# A nanobody against a Rhodospirillaceae GTP-binding protein

The surface this nanobody covers is mostly helical, with nonpolar alanine, leucine and methionine side chains bordered by charged ones. It belongs to a GTP-binding protein from a Rhodospirillaceae bacterium, and the sequence shown may be a single domain. Every structure and binding outcome here is computed rather than measured.

Target sequence: MGTHHDLAQDFPELKDDIHAMKMADAHFRRLAEEYEAVCKELHRAQDGAGVMDDAHAEELKKQRVTLKDDLFAMLRLHQAAQQKAAV

Starting nanobody: QVQLVESGGGLVQAGDSLRLSCAASGRTESIRVMGWFRQAPGKERERVASIFVPGGRIDYADSVKGRFTISRDNAKRTLYLQMNTLKPEDTAVYYCAAYTFGGEVYWGQGTQVTVSS

Computed backbone of the complex, before any changes:
């Protein structure tokens, strides 16, 4: 199944960071859930389970890109913060 | 490429307010996200607040929501953190951070905030 409903499946090397941020950061958790919901809706349409007009599908694809980019930026800042030692 | 300089830290009493500034210079048009992090002695550096440049979305850590306000003056290339109702547990070195479209992270030197009871 080529389904990417879970953010961790998109970024497997960041799975532990994603888990930690979902537990510690309510905003990150909310955005991750929104991303996953958009992915599920698009996947349902691609599998033929529902009918979606082109304009709505394009809107969801734009939302998916924006959410993924924002979530990745949050993860990279988190990684950098964890790697930073006191000088 | 990007230089960040924090200012505005100091020693205050619990309940006081303090405003931090972070002046950005260099190739600031490459910045995708700016934010404030803090690190208390013996603890990991933690996120305090972030601003995403496209769309202007703002995020706060739960521990500061309602007390701290992040803002950005694009014309002055300056990031601010207004800290109200300060508590001793807010004592830390506060760092300005920038994440670029090129995937690089930049940090300032930090500014000490000390809140006495």
């Amino acid at each position: 199944m080529g389904t990417h409903h879970d953010l961790a499946q998109d970024f497997p090397e960041l799975k532990d960071d994603i888990h930690a941020m979902k537990m510690a950061d309510a905003h990150f958790r909310r955005l991750a859930e929104e991303y996953e919901a958009v992915c599920k809706e698009l996947h349902r349409a691609q599998d033929g389970a529902g009918v979606m007009d082109d304009a709505h599908a394009e809107e969801l694809k734009k939302q998916r890109v924006t959410l993924k980019d924002d979530l990745f930026a949050m993860l990279r800042l988190h990684q950098a913060a964890q790697q930073k030692a006191a000088v | 490429q990007v230089q960040l300089v924090e200012s505005g830290g100091g020693l205050v009493q619990a309940g006081d307010s303090l405003r931090l500034s972070c002046a950005a210079s260099g190739r600031t048009e490459s910045i995708r996200v700016m934010g404030w992090f803090r690190q208390a002695p013996g603890k990991e550096r933690e996120r305090v607040a972030s601003i995403f440049v496209p769309g202007g979305r703002i995020d706060y850590a739960d521990s500061v929501k309602g007390r701290f306000t992040i803002s950005r003056d694009n014309a002055k290339r300056t990031l601010y953190l207004q800290m109200n109702t300060l508590k001793p547990e807010d004592t830390a070195v506060y760092y300005c951070a920038a994440y670029t479209f090129g995937g690089e992270v930049y940090w300032g030197q930090g500014t000490q905030v000390t809140v006495s009871s």

Each candidate is made from the running best, initially the starting nanobody, and compared with it. Mutations are always in the binder.

## CDR3 and the target helix

The binder's G103 makes a backbone hydrogen bond to target R76. What does G103→A do?

Result: The modelled interaction gets weaker. The candidate cannot be placed reliably on the target, so there are no contacts to explain the cost of the added methyl group.

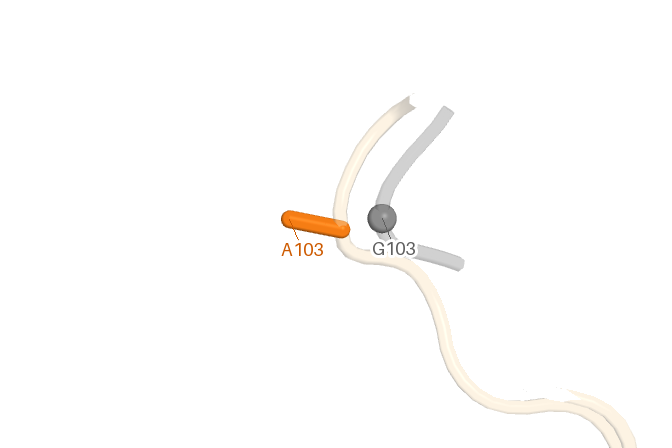
G103→A is shown with the old residue gray and the new one orange; target residues, blue in close-ups, are too distant to appear here. Only one of the repeated predictions is pictured each time, with dashes for its possible hydrogen bonds; the text follows the consensus of the predictions, so the two can differ.

The binder's Y99 rests against target A73, R76 and L77. How does Y99→T fare?

Result: It is predicted to impair binding severely, and no dependable complex emerges. Threonine is probably too short to cover the surface beneath the tyrosine ring.

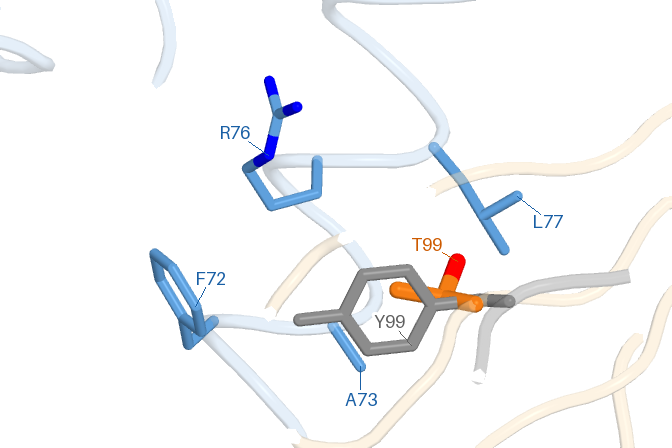
Y99→T is shown with target F72, A73, R76 and L77.

What if Y99→Q replaces that ring, over the same target residues, with a flexible amide?

Result: Predicted binding weakens. Q99 touches target A73 and hydrogen-bonds to its backbone, but no longer packs against R76 or L77. The binder's R32 also loses its packing on target D69 and its salt bridge to D70, while binder F52 leaves target M74. The new hydrogen bond apparently cannot repay these losses.

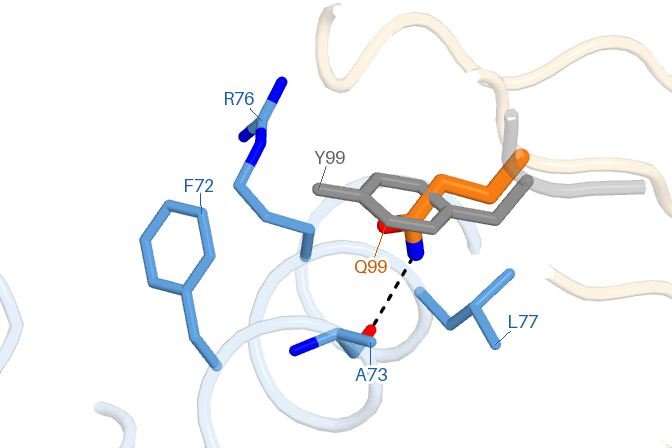
Y99→Q is shown with target F72, A73, R76 and L77.

Near G103 and its bond to target R76, the binder's V105 lies against target L77 and A80. What follows from G103→V together with V105→L?

Result: The modelled interaction gets much weaker, leaving the binder's position uncertain. Extra bulk may crowd the loop, though neither mutation can be blamed alone.

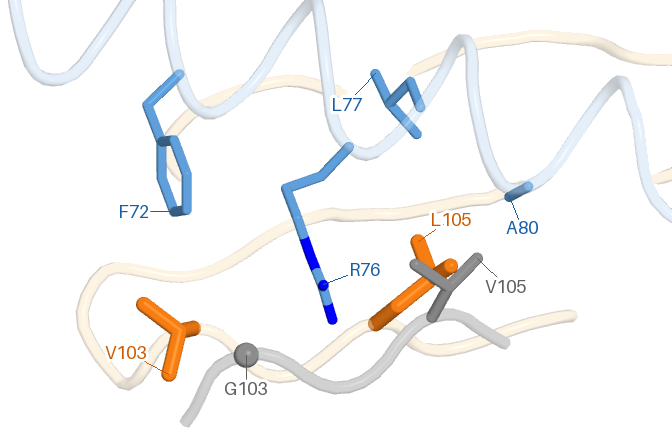
G103→V and V105→L appear with target F72, R76, L77 and A80.

Y99→V puts a small nonpolar side chain where the ring meets target A73, R76 and L77. What happens?

Result: This mutation is predicted to impair binding, and its contacts cannot be assigned. Hydrophobic character alone seems a poor substitute for tyrosine's reach and flat face.

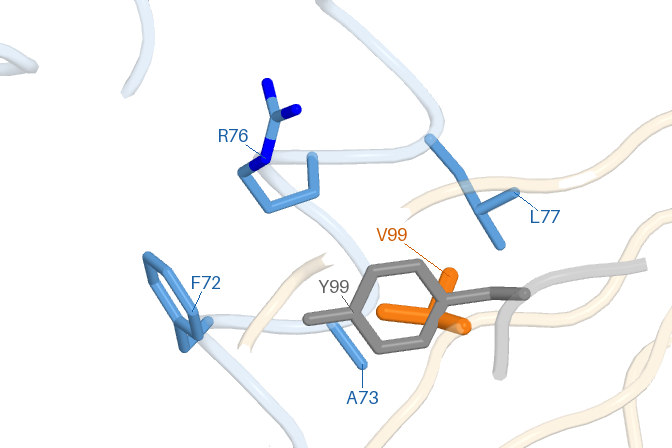
Y99→V is shown with target F72, A73, R76 and L77.

## The CDR2 and CDR3 sides of the site

The binder's D59, in CDR2, touches and hydrogen-bonds to target H27. What is the effect of D59→F?

Result: The modelled interaction weakens. F59 packs against target H27, L31 and M74, but the hydrogen bond is gone. A bulky ring may fit awkwardly here even while touching more of the target.

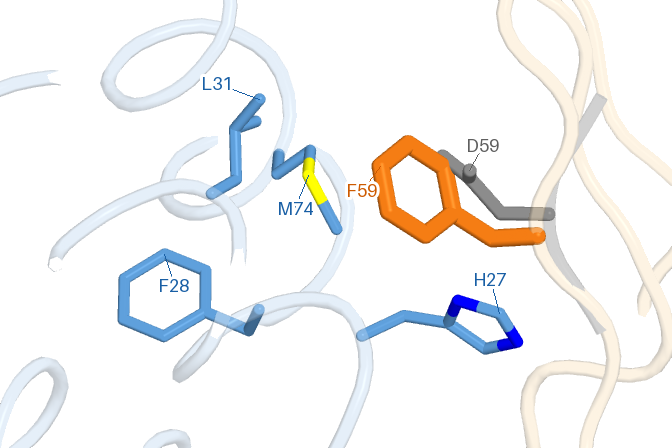
D59→F appears with target H27, F28, L31 and M74.

In CDR2, G55 has no consistent target contact, while G103 in CDR3 bonds to target R76 through its backbone. How does G55→S combined with G103→Q perform?

Result: The pair is predicted to improve binding, and this candidate becomes the running best. S55 hydrogen-bonds to target D70, and Q103 lies against target F72. A hydroxyl suits a carboxylate, and glutamine is long enough to reach a neighboring ring, so either or both could be responsible.

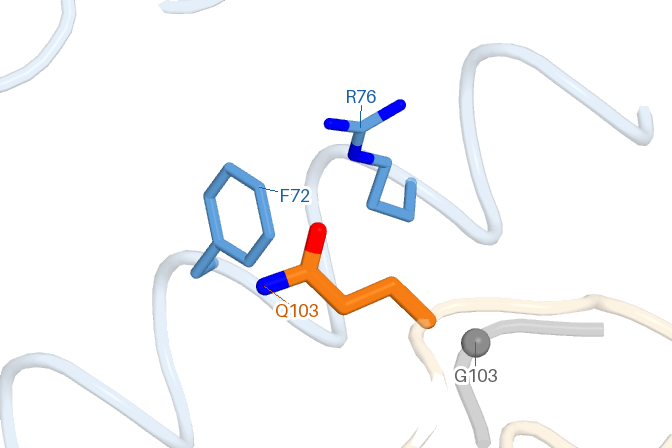
G103→Q is shown with target F72 and R76.

## Target A73 and the nearby aspartates

What does Y99→E do by placing a negative charge where tyrosine covers target A73, R76 and L77?

Result: Predicted binding falls sharply, with no trustworthy arrangement of the two proteins. Despite the nearby arginine, a carboxylate probably pays heavily for shedding water on this largely nonpolar patch.

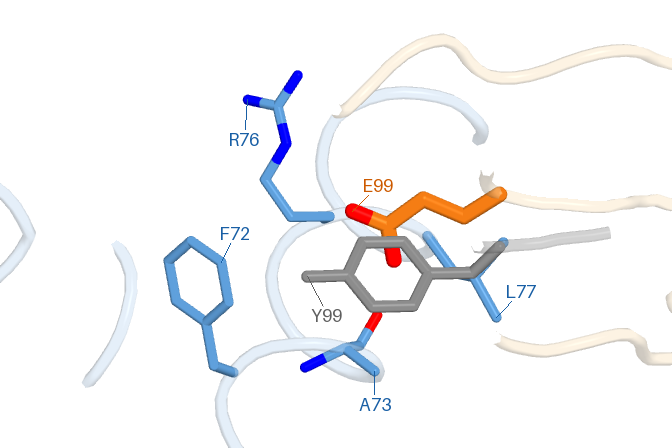
Y99→E is shown with target F72, A73, R76 and L77.

The binder's R32, in CDR1, touches target D69, hydrogen-bonds to its backbone and forms a salt bridge with D70. What comes of R32→E?

Result: The modelled interaction becomes far weaker, and the binder finds no clear placement. Reversing the charge likely turns attraction to the aspartates into repulsion.

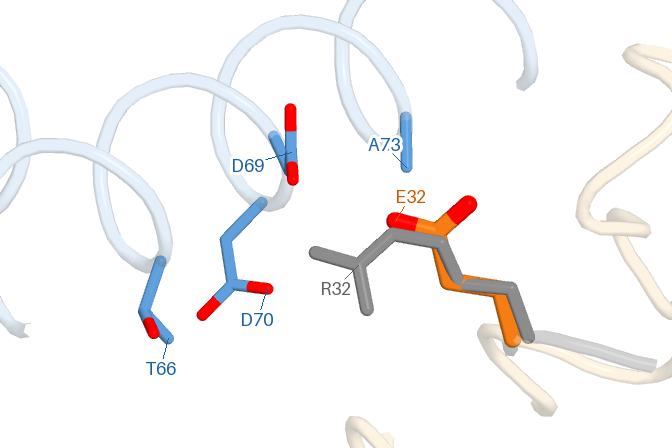
R32→E appears with target T66, D69, D70 and A73.

How does Y99→I fare, offering target A73, R76 and L77 a branched hydrocarbon in place of the ring?

Result: It is predicted to impair binding greatly, and the complex is too uncertain to interpret. As with valine, the likely shortfall is the lack of a broad aromatic face.

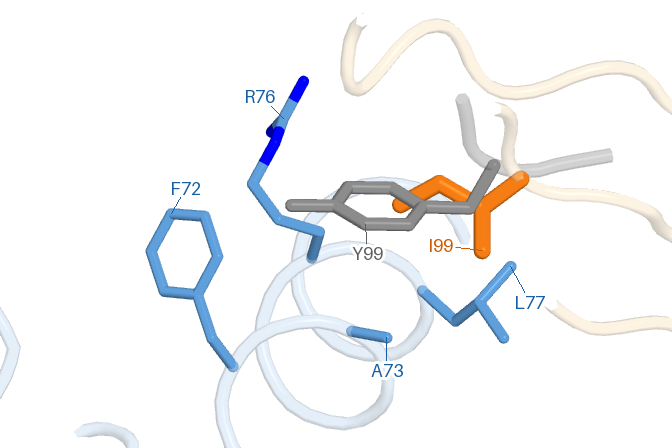
Y99→I is shown with target F72, A73, R76 and L77.

In the running best, R57 of CDR2 touches target L31 and forms a salt bridge with D70. What does R57→L change?

Result: The modelled interaction gets much weaker, with no reliable binding geometry. Leucine can pack but cannot pair with aspartate, which suggests that arginine's charge and length matter.

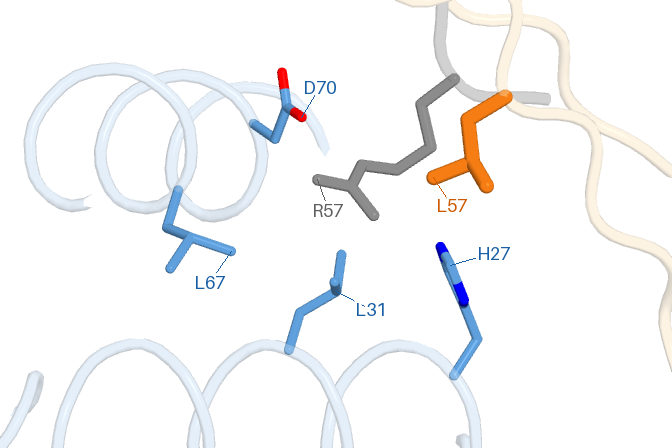
R57→L appears with target H27, L31, L67 and D70.

## Positions facing target H27 and L77

D59→G removes the side chain that touches and hydrogen-bonds to target H27. What is the outcome?

Result: The modelled interaction gets stronger, and the mutation joins the running best. G59 only grazes target H27, but binder R32 gains a salt bridge to target D69, and binder R57 now meets target L67. Considering the phenylalanine result too, less bulk here may let the neighboring loops settle more favorably.

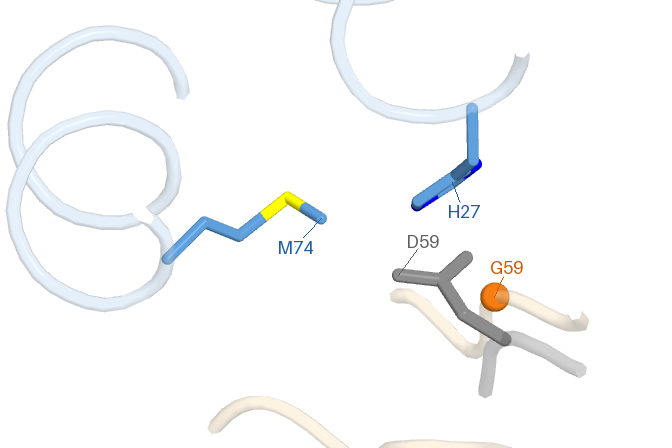
D59→G is shown with target H27 and M74.

The binder's V33, in CDR1, sits against target L77. What happens with V33→A?

Result: Binding is predicted to improve, making this the running best. A33 makes only faint contact with target A73 and L77. Binder F52 gains packing on target A73, and framework Q39 hydrogen-bonds to the backbone of target K84. Against that, binder R45 lies near the like charge of K84, and binder R32 loses its packing and salt bridge with target D69. The smaller side chain may allow a shift that helps overall.

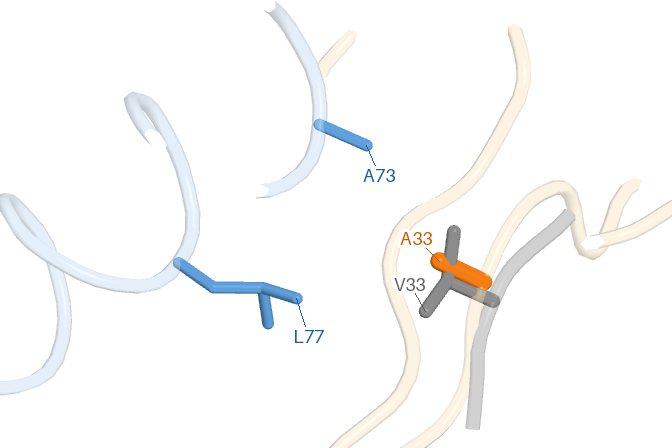
V33→A is shown with target A73 and L77.

## Along the CDR2 and CDR3 loops

F52 in CDR2 now covers target D70, A73 and M74, while Y99 in CDR3 covers target F72, A73, R76 and L77. What do F52→W and Y99→H do together?

Result: They are predicted to impair binding badly, and no credible complex forms. Tryptophan may be too large, or histidine too small and polar, but their effects cannot be separated.

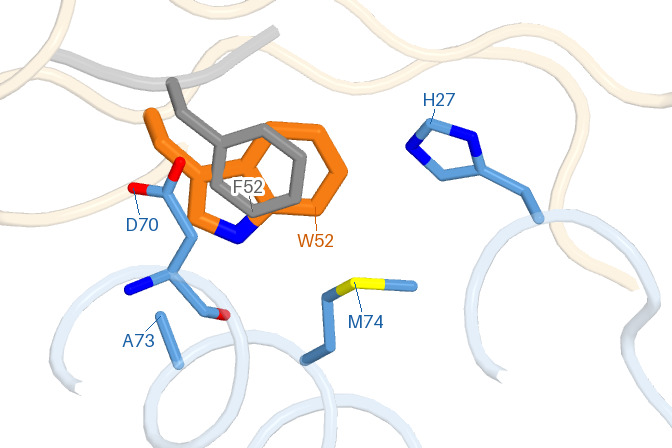
F52→W appears with target H27, D70, A73 and M74.

In CDR3, G102 has no lasting target contact, while Q103 touches target F72 and now makes a backbone hydrogen bond to R76. What about G102→S with Q103→A?

Result: The modelled interaction is about the same, so the running best stays. Neither new residue holds a target contact, while binder R32 regains its salt bridge to target D69. The glutamine's contacts may be dispensable here, or their loss may be offset.

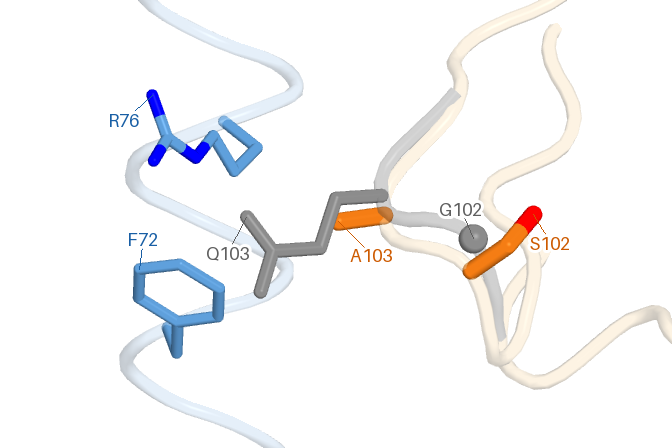
G102→S and Q103→A appear with target F72 and R76.

The binder's V53, in CDR2, makes no regular contact with the target. How does V53→I compare?

Result: Predicted binding is essentially unchanged, and the mutation is not kept. I53 also stays clear of the target, which probably explains the tolerance, although binder Q39 loses its hydrogen bond to target K84.

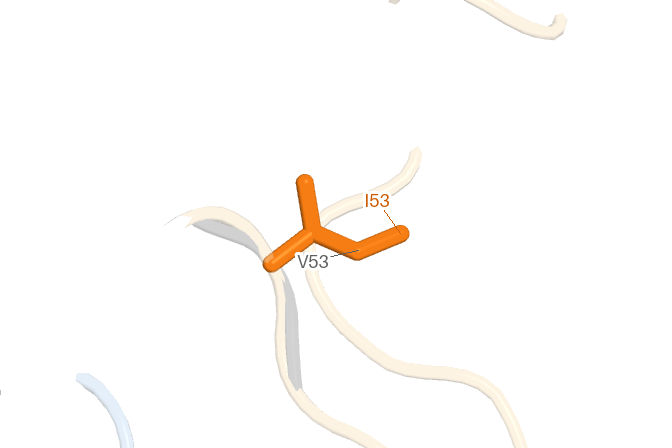
V53→I is shown with no target residue near enough to draw.

## The whole interface

The best design overall carries V33→A, G55→S, D59→G and G103→Q. Its modelled interaction is far stronger than the starting nanobody's, and its interface is predicted with confidence.

Final sequence: QVQLVESGGGLVQAGDSLRLSCAASGRTESIRAMGWFRQAPGKERERVASIFVPSGRIGYADSVKGRFTISRDNAKRTLYLQMNTLKPEDTAVYYCAAYTFGQEVYWGQGTQVTVSS

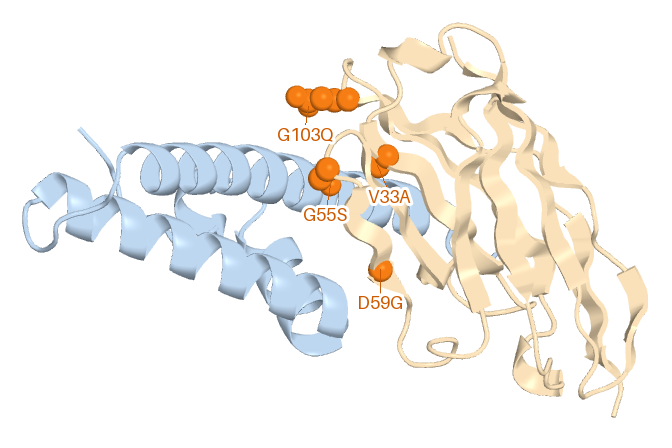
The final complex shows the target in pale blue, the binder in pale orange and the side chains that differ from the start as orange spheres.

The predictions favor tyrosine at binder position 99, spread across target F72, A73, R76 and L77. They also favor arginine at binder positions 32 and 57, near the target's acidic D69 and D70, although only R57 keeps its salt bridge in the final model. Binder S55 and Q103 are favored as a pair, and small residues suit positions 33 and 59.

Around these, the binder's F52 covers target D70, A73 and M74, while its nonpolar F37, V105 and W107 line the patch formed by target L77, A80 and A81. Framework R47 pairs with target D25. None of these supporting positions is tested alone.

The predictions argue against small, aliphatic or acidic replacements for Y99, as well as glutamine there. They also disfavor a negative charge at binder position 32, leucine at 57 and a bulky ring at 59, where touching more of the target brings weaker predicted binding.